# Side-chain swaps in an antibody against a DUF4157 domain protein

The target was a DUF4157 domain-containing protein from Planctomycetota, possibly a single domain of the full protein.

Target sequence: MHSRISQRAWTLWLLTWAAPWSLVGAMFGLLGLATGGGAQRTGRVLEFWGGVPAWILGKMPIAGGASAITLGHVVLARSRPLLDQTRSHEAIHVAQYELLGPFFIPAYLGYSLWLWCVGLDPYFDNPFEKEAYGVSETRAPHQH

The site was a largely helical surface with flanking loops, and the binder was an antibody Fv.

Starting Fv: VH: EVQLVESGGGLIQPGGSLRLSCVVSGFTLSNYSMSWIRQAPGKGLEWVSVIGVEGETYYADSVKGRFTISRDSSQNTLYLQMNSLRAEDTAVYYCARAYPGFDAWGQGTLVTVSS VL: DIQMTQSPSPLSASVGDRVTITCQASQDIGDVLNWYQQKPGKAPKLLIHDASYLYAGVPSRFSGSGSGTDFTFTISSLQPEDIATYYCQQDLDYPLTFGGGTKVEIK

A model of the two together, with the target as the first chain:
């Protein structure tokens, strides 16, 4: 039988472990709020939509433009409907940050670079994206 | 294989009620934002309602207060309860899965509201 | 509410022609716009999401462009199987809204 203190300590560890990227996400989220966006909390995740970060997401050259992105325990989405539509996918990325902490992004980029070098797709063939699409049961736009 | 199958449409008098069902297979219903979209005969598409992953609901103004979207995740079934039906509600009703956009649709069920 | 205006409607073209359909939003929607194809008696199919990104399995003759309020959908070389009605749809805010549709016919 595990105590409530153990569960709270584990949650605090996960938040701290992913915190470097959560802070980057929060900075963009606050920029979004300052430029006309919105925010809400869903469990342990802070969710933001709209504003300047939404415009930046639309210009990203990946996966048909990014509808949303996860940074630690922060999700940034282009719009409220797109946030609602991508929540399951981004929740898998939150779990990946909780597993790998600050090393998630280096690991992600390392896989993307390797895939590029062997002639595969740096986004759709990336194991982290395959997991997020597979577990969320969302079909990726240009699967190979 | 992703499939969505609507049922429950038919002929009903104005002021009546009808419940549409959409049985899905090939995916877990509660992992997706699910919508009802309708199309009056010879007309364009009109979004009706959505139920999100966390159970949040939104409605078009034309149906707000009369229609209720719901789901039963154990049966992989989406519902649309339509009350106080009007002639302008006559349409083919589609259920659709979102992400990205509406990437999977059922074949639709016809609802006719006529005296 | 965000209103979506499509033109032209209807449109007639010959096989092999470049076909262009436009969609105008009543406010800036960035690029959160989708395009659908609907053949008579069938459910719509998603062709393009986020203004310019081709959905999986969609032929490369279909393309989209634009941002802000003005969007363009293009069929580079019209095929007989492309006879359908095409709709734009915005994903910026609820209620989600569709354009009025553009019916494409062969001359």
């Amino acid at each position: 039988m595990h105590s409530r203190i153990s569960q709270r300590a584990w949650t605090l560890w996960l938040l701290t472990w992913a915190a470097p990227w959560s802070l980057v996400g929060a900075m963009f989220g606050l920029l979004g709020l300052a430029t006309g966006g919105g925010a809400q909390r869903t469990g342990r995740v802070l969710e933001f939509w709209g504003g300047v970060p939404a415009w930046i997401l639309g210009k990203m050259p990946i996966a048909g433009g990014a509808s949303a992105i996860t940074l630690g325990h922060v999700v940034l989405a282009r719009s409220r409907p797109l946030l609602d539509q991508t929540r399951s996918h981004e929740a898998i990325h939150v779990a990946q940050y909780e597993l790998l902490g600050p090393f998630f992004i280096p690991a992600y980029l390392g896989y993307s670079l390797w895939l590029w070098c062997v002639g595969l797709d740096p986004y759709f063939d990336n194991p982290f994206e395959k997991e997020a699409y597979g577990v969320s049961e969302t079909r990726a736009p240009h699967q190979h | 294989e992703v499939q969505l199958v609507e049922s429950g449409g038919g002929l009903i008098q104005p002021g009546g009620s009808l419940r549409l069902s959409c049985v899905v297979s090939g995916f877990t219903l509660s992992n997706y934002s699910m919508s009802w979209i309708r199309q009056a005969p010879g007309k364009g598409l009109e979004w009706v309602s959505v139920i999100g992953v966390e159970g949040e609901t939104y409605y078009a103004d034309s149906v707000k207060g009369r229609f209720t979207i719901s789901r039963d995740s154990s049966q992989n079934t989406l519902y649309l309860q339509m009350n106080s039906l009007r002639a302008e509600d006559t349409a083919v009703y589609y259920c659709a899965r979102a992400y990205p956009g509406f990437d999977a649709w059922g074949q639709g069920t016809l609802v006719t509201v006529s005296s | 509410d965000i209103q979506m205006t499509q033109s032209p409607s209807p449109l007639s073209a010959s096989v092999g022609d470049r076909v262009t359909i436009t969609c105008q939003a009543s406010q800036d929607i960035g690029d959160v716009l989708n395009w659908y194809q609907q053949k008579p008696g069938k459910a719509p199919k998603l062709l393009i999401h986020d203004a310019s990104y081709l959905y999986a399995g969609v032929p490369s003759r279909f393309s989209g462009s634009g941002s802000g309020t003005d969007f363009t959908f293009t069929i580079s070389s019209l095929q007989p199987e492309d006879i359908a009605t095409y709709y734009c749809q915005q994903d910026l805010d609820y209620p989600l809204t569709f354009g009025g549709g553009t019916k494409v016919e062969i001359k």

Residues are numbered sequentially along each chain. The starting Fv sat over the target's Arg78 to His89, a stretch in which Pro81 and Leu82 lie among polar and charged residues. None of these binders was made or tested, so all structures and binding effects are predictions. Each variant was compared with the parent, the best design up to that point.

## Heavy-chain threonine 28 to asparagine and glycine 101 to isoleucine

Thr28, in CDR-H1, had no steady target contact, and Gly101, in CDR-H3, grazed the target's Gln85. When it came to this pair, predicted binding got worse, and the parent stayed. The variant had no reliable pose. A branched side chain may have crowded the loop, but the two swaps could not be judged separately.

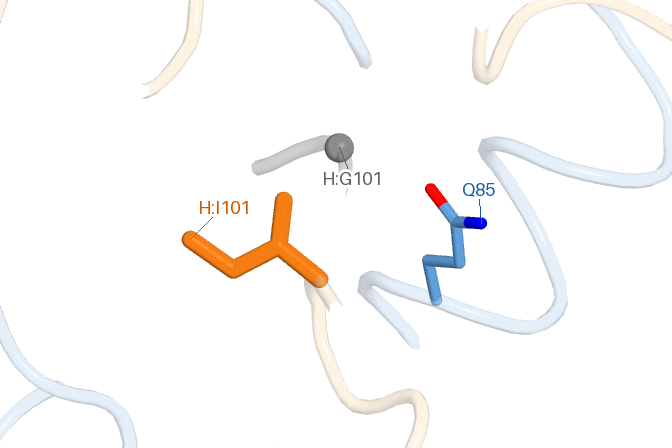
Heavy-chain glycine 101 to isoleucine near Gln85, with the old side chain gray, the new one orange and target residues blue. Throughout, dashed lines are the polar contacts of just the one model drawn; the description keeps to bonds found in a majority of the models.

## Light-chain aspartate 31 to asparagine

Asp31, in CDR-L1, formed a salt bridge with the target's Arg78. This swap was flagged as a possible affinity gain and became the parent. Asn31 hydrogen-bonded to the target's Arg78 and Gly64 backbone. An amide can donate hydrogen bonds as well as accept them, and linking two target loops probably outweighed the lost charge.

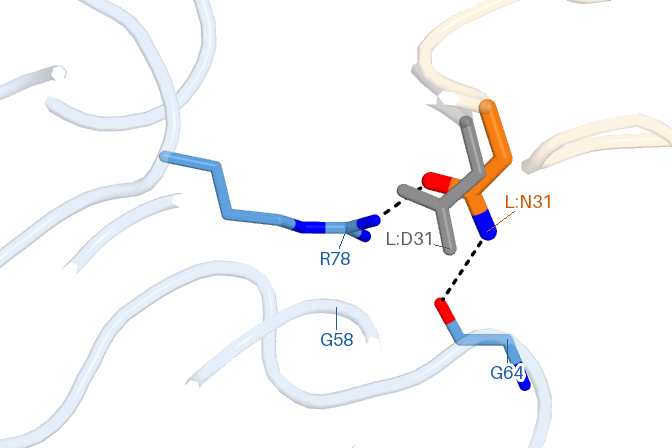
Light-chain aspartate 31 to asparagine, with target Gly58, Gly64 and Arg78.

## Light-chain tyrosine 55 to threonine

Tyr55, in CDR-L2, brushed the target's Pro141. Carrying threonine, the binder formed a predicted interaction that about matched the parent's, so the parent stayed. Thr55 made no lasting contact, suggesting that the ring had contributed little.

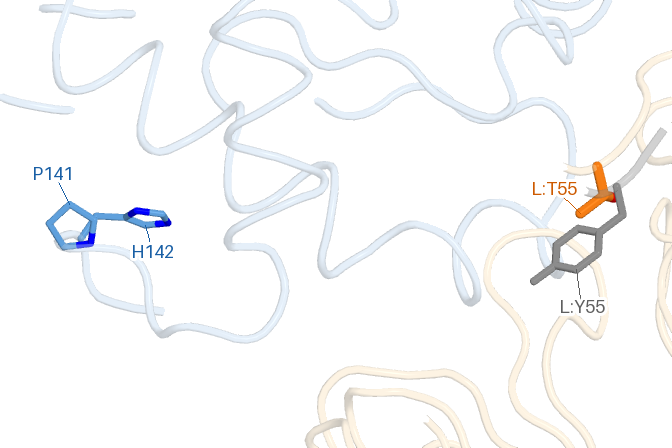
Light-chain tyrosine 55 to threonine, with target Pro141 and His142.

## Light-chain alanine 56 to leucine

Ala56, also in CDR-L2, had no consistent contact with the target. With leucine swapped in, the Fv ended up with much the same predicted binding, and the swap was dropped. Leu56 reached the target's Gln143, but leaning on a polar residue near the end of the chain probably buried little useful surface.

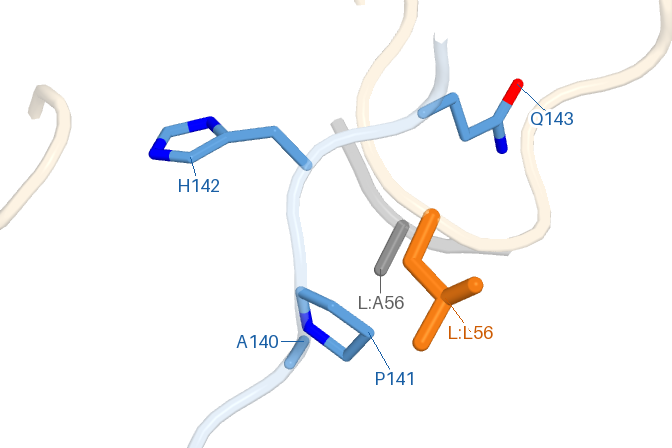
Light-chain alanine 56 to leucine, with target Ala140, Pro141, His142 and Gln143.

## Heavy-chain alanine 98 to serine and tyrosine 99 to alanine

In this parent's CDR-H3, Ala98 rested against the target's Gln85, and Tyr99 against its Thr138 and Arg139. For this variant, computed affinity stayed about level, and the parent was retained.

Ser98 kept the Gln85 contact, while Ala99 only skimmed target residues 139 to 141. New contacts, including a hydrogen bond from light-chain His49 to the target's His142, may have offset the missing ring.

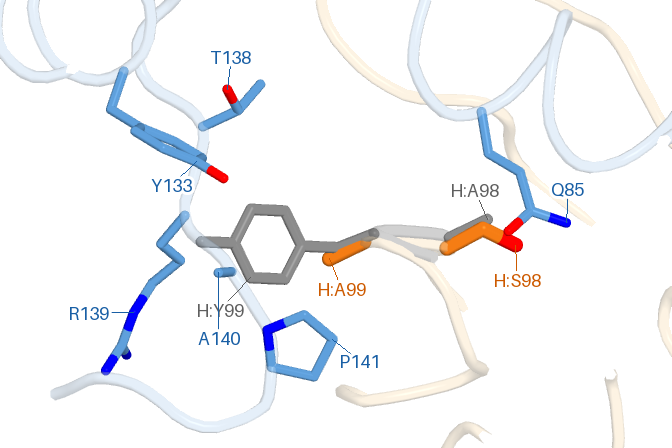
Heavy-chain alanine 98 to serine and tyrosine 99 to alanine, with target Gln85, Tyr133 and Thr138 to Pro141.

## Heavy-chain serine 33 to tryptophan and proline 100 to glutamine, light-chain leucine 96 to threonine

Ser33 (CDR-H1) lay against the target's Gln85, Pro100 (CDR-H3) against its Leu82, Gln85 and Thr86, and Leu96 (CDR-L3) against its Pro81. If all three swaps were introduced, binding was expected to weaken, so none was kept.

Trp33 contacted the target's Asp84, and Gln100 hydrogen-bonded to its Ser67 and Gln85. However, Thr96 no longer reached Pro81, and light-chain Asn31 lost its bond to the target's Gly64. The new polar contacts may not have repaid these losses, though no single swap could be blamed.

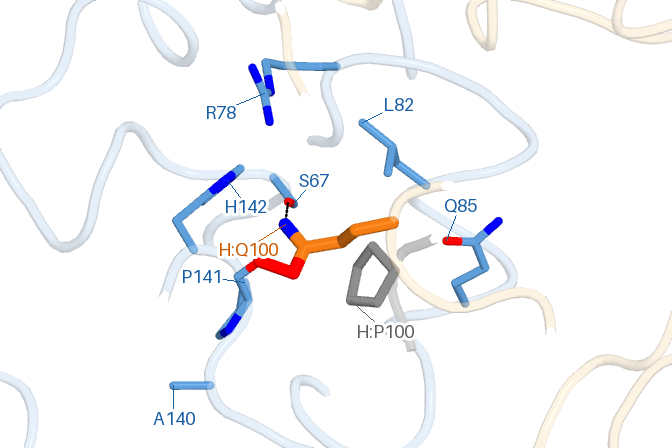
Heavy-chain proline 100 to glutamine, with target Ser67, Arg78, Leu82, Gln85 and Ala140 to His142.

## Heavy-chain tyrosine 99 to glycine

The parent's Tyr99 still lay along the target's Thr138 and Arg139. With glycine here, predicted binding got much worse, and the swap was discarded. No dependable pose emerged. Alanine had been tolerated alongside Ser98, so losing the ring was probably not the whole cause. Glycine allows many more backbone conformations and may have left CDR-H3 too loose.

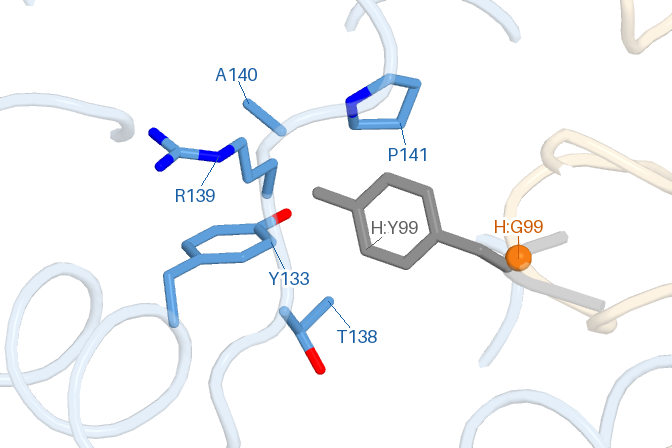
Heavy-chain tyrosine 99 to glycine, laid onto the parent's pose, with target Tyr133 and Thr138 to Pro141.

## Light-chain histidine 49 to phenylalanine

His49, a framework residue just before CDR-L2, made slight contact with the target's Ala63. The swap was flagged as probably neutral for affinity and was not adopted. Phe49 settled against the target's Pro141 and His142, but hydrogen bonds from heavy-chain Gly101 to target Gln85 and from light-chain Asn31 to target Gly64 disappeared. Gains and losses may have cancelled.

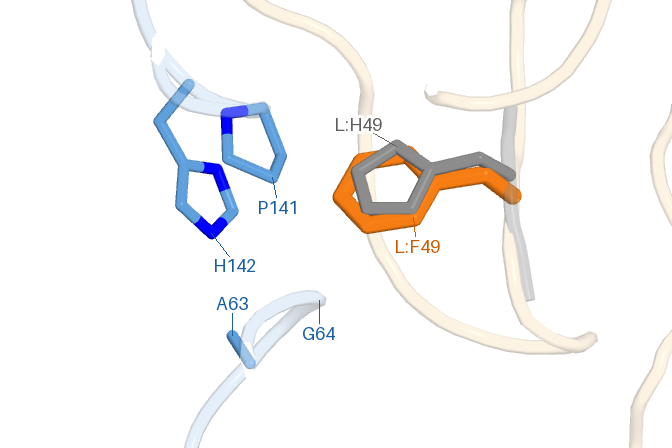
Light-chain histidine 49 to phenylalanine, with target Ala63, Gly64, Pro141 and His142.

## Heavy-chain threonine 28 to methionine

In this parent, Thr28 hydrogen-bonded to the target's Glu137. Carrying methionine, the binder had a modelled interaction about as strong as before, and the parent stayed. Met28 only brushed Glu137, while heavy-chain Asn31 gained a bond to the target's Val135 backbone. The threonine's bond was probably worth little, as is common where water competes.

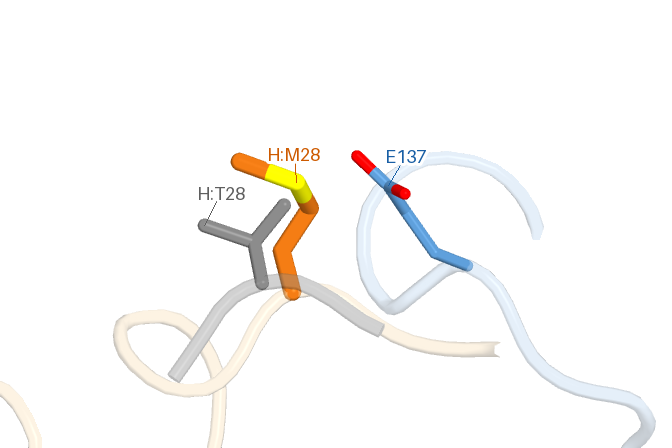
Heavy-chain threonine 28 to methionine, with target Glu137.

## Heavy-chain glycine 101 to leucine, light-chain tyrosine 94 to phenylalanine

The backbone of Gly101 now hydrogen-bonded to the target's Gln85. Tyr94, in CDR-L3, lay against the target's Arg80 and Pro81 and hydrogen-bonded to its Asp84. With both swaps in, the Fv ended up a far weaker predicted binder, and neither was kept.

The variant could not be placed with confidence. Phenylalanine lacks the hydroxyl that can bond to Asp84, and leucine adds bulk where there was none, so either or both could have been responsible.

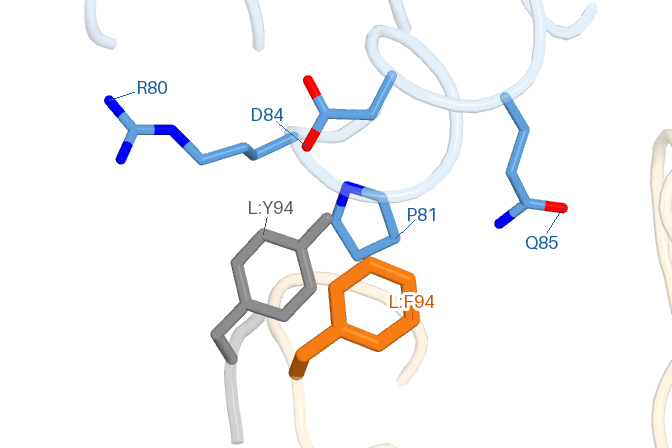
Light-chain tyrosine 94 to phenylalanine, with target Arg80, Pro81, Asp84 and Gln85.

## Light-chain valine 32 to serine

Val32, in CDR-L1, made a hydrophobic contact with the target's Leu82. For the serine variant, predicted affinity fell, and valine was retained. Ser32 only grazed the target's Arg78 and Leu82, and both light-chain Asp91 and heavy-chain Gly101 lost hydrogen bonds to its Gln85. A small polar side chain probably covered Leu82 poorly and loosened the surrounding contacts.

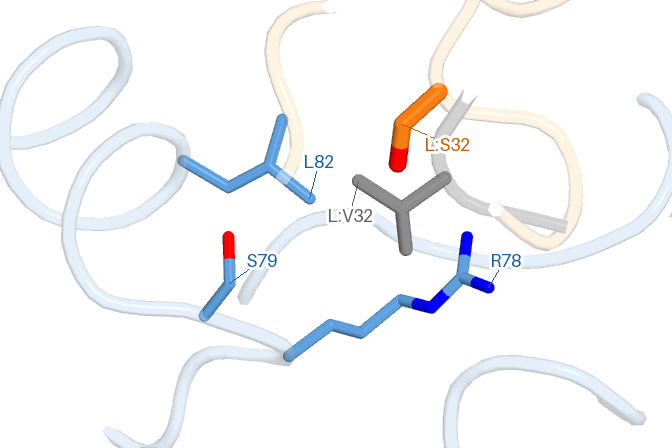
Light-chain valine 32 to serine, with target Arg78, Ser79 and Leu82.

## Light-chain valine 32 to methionine and leucine 92 to tyrosine

Val32 sat against the target's Leu82, while Leu92, in CDR-L3, lightly touched its Ser79, Arg80 and Pro81. If both swaps were introduced, binding was expected to improve, and this variant became the parent.

Met32 spanned the target's Leu82 and Arg78, whereas Tyr92 touched the target as lightly as leucine had. A long, flexible, nonpolar side chain plausibly suited both Leu82 and the aliphatic stem of Arg78. That reading fitted the serine result, although methionine was never tried alone.

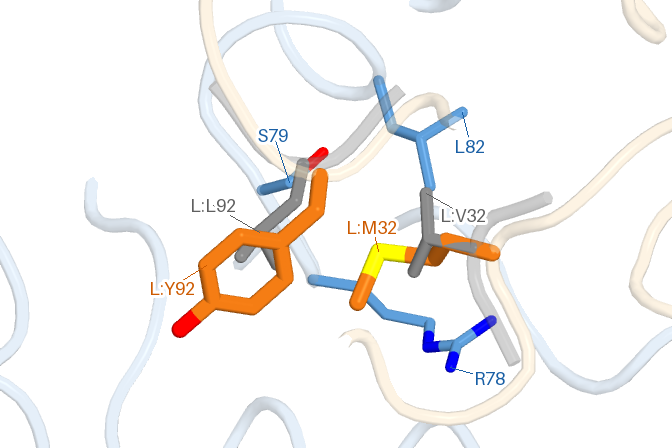
Light-chain valine 32 to methionine and leucine 92 to tyrosine, with target Arg78, Ser79 and Leu82.

## Heavy-chain glutamate 54 to leucine and proline 100 to arginine, light-chain aspartate 50 to asparagine

In this parent, Glu54 (CDR-H2) rested on the target's Thr42, Pro100 lay against its Pro141, and Asp50 (CDR-L2) skimmed its Gly64 and Arg78. When it came to this trio, predicted binding got better, and all three were carried forward.

The pose shifted. Leu54 lay against the target's Thr42 and Arg87. Arg100 formed a salt bridge with the target's Glu90, hydrogen-bonded to its Tyr133, contacted Thr86 and bonded to Gln85 through its own backbone. Asn50 hydrogen-bonded to the backbone of the target's Ala63 and Gly65. Heavy-chain Tyr99 now met the target's His89 and Tyr133, while CDR-H1 lost contacts with target residues 136 to 138.

Arginine's reach and charge probably suited Glu90, and a neutral amide suited the exposed loop backbone. The credit nevertheless belonged to the three swaps together.

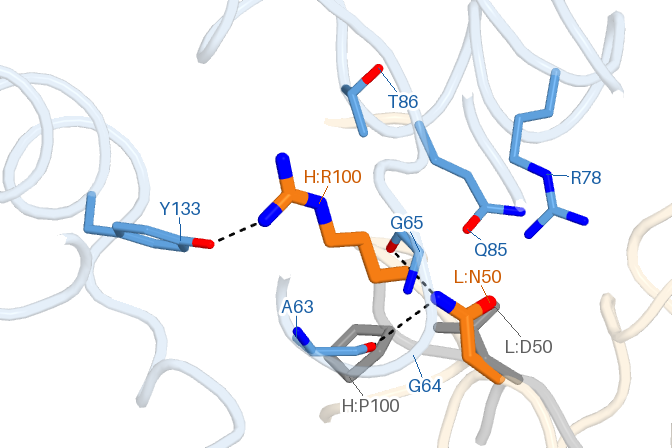
Heavy-chain proline 100 to arginine and light-chain aspartate 50 to asparagine, with target Ala63 to Gly65, Arg78, Gln85, Thr86 and Tyr133.

## Heavy-chain glycine 101 to leucine

In the new pose, the backbone of Gly101 hydrogen-bonded to the target's Gln85. Leucine on its own was flagged as a possible affinity loss and was not kept. Leu101 preserved that bond, but light-chain Asp91 lost its bond to Gln85, and light-chain Asn50 its bond to the target's Gly65. Every variant with a bulky residue here had fared worse, suggesting that the loop needed glycine's small size or backbone freedom.

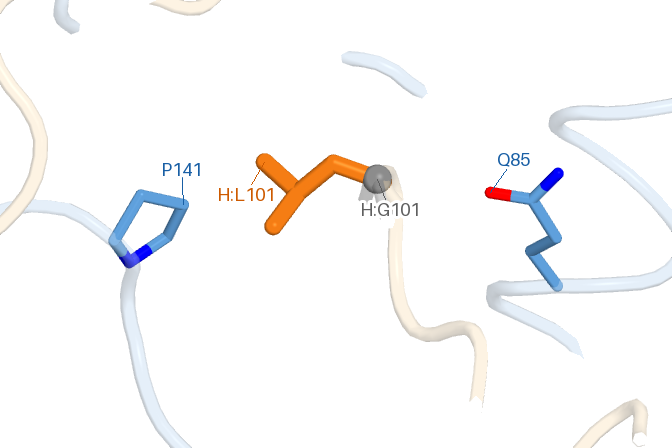
Heavy-chain glycine 101 to leucine, with target Gln85 and Pro141.

## Heavy-chain alanine 98 to arginine

Ala98 sat against the target's Gln85. Carrying arginine, the binder formed a predicted interaction far weaker than the parent's, and the parent stood.

Arg98 contacted the target's Pro81 and Gln85 and hydrogen-bonded to the Pro81 backbone. However, heavy-chain Tyr99 lost its hold on the target's His89, and heavy-chain Arg100 its contact with the target's Thr86. Serine had been tolerated in an earlier pair, so arginine's bulk or charge probably displaced its neighbours.

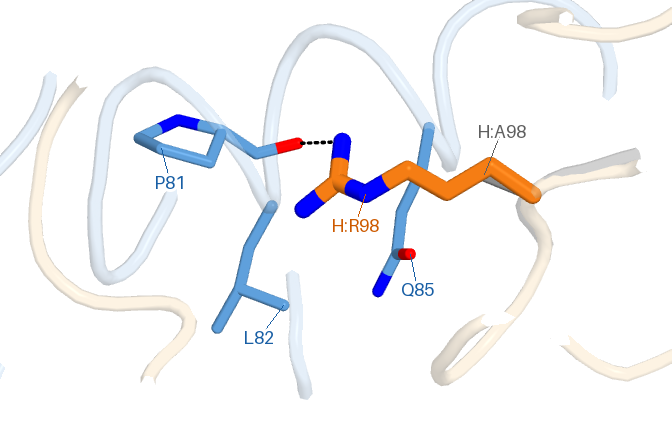
Heavy-chain alanine 98 to arginine, with target Pro81, Leu82 and Gln85.

## The resulting design

The best design carried heavy-chain Leu54 and Arg100 with light-chain Asn31, Met32, Asn50 and Tyr92. It was predicted to bind far better than the starting Fv, and its interface was modelled with confidence.

Final Fv: VH: EVQLVESGGGLIQPGGSLRLSCVVSGFTLSNYSMSWIRQAPGKGLEWVSVIGVLGETYYADSVKGRFTISRDSSQNTLYLQMNSLRAEDTAVYYCARAYRGFDAWGQGTLVTVSS VL: DIQMTQSPSPLSASVGDRVTITCQASQDIGNMLNWYQQKPGKAPKLLIHNASYLYAGVPSRFSGSGSGTDFTFTISSLQPEDIATYYCQQDYDYPLTFGGGTKVEIK

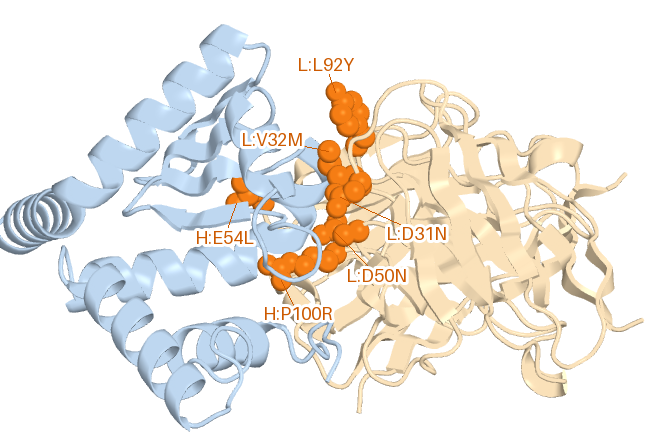
The final complex, with the target pale blue, the binder pale orange and side chains that differ from the start as orange spheres.

## What this target wants from a binder

The predictions favored an interface centred on the target's Gln85, which met heavy-chain Ser33, Ala98, Arg100 and Gly101 and light-chain Asp91. They favored a small residue at heavy-chain 98 and glycine at 101. The best design also had Tyr99 against the target's His89 and Tyr133, Arg100 reaching its Glu90 and Leu54 beside its Thr42 and Arg87, though the last two swaps were tested only in a group.

On the light chain, the models favored neutral amides facing the backbone of the target's Ala63 to Gly65 loop, most clearly at position 31 and, within that same group, at 50. Position 32 suited a nonpolar side chain over the target's Leu82. Tyr94 and Leu96 covered the target's Pro81, with Tyr94 also bonding to Asp84, and both were changed only in combinations that fared worse.

The predictions argued against arginine at heavy-chain 98, glycine at 99, bulk at 101 and serine at light-chain 32. Single swaps at heavy-chain 28 and light-chain 49, 55 and 56, all near the target's C-terminal stretch, made little predicted difference.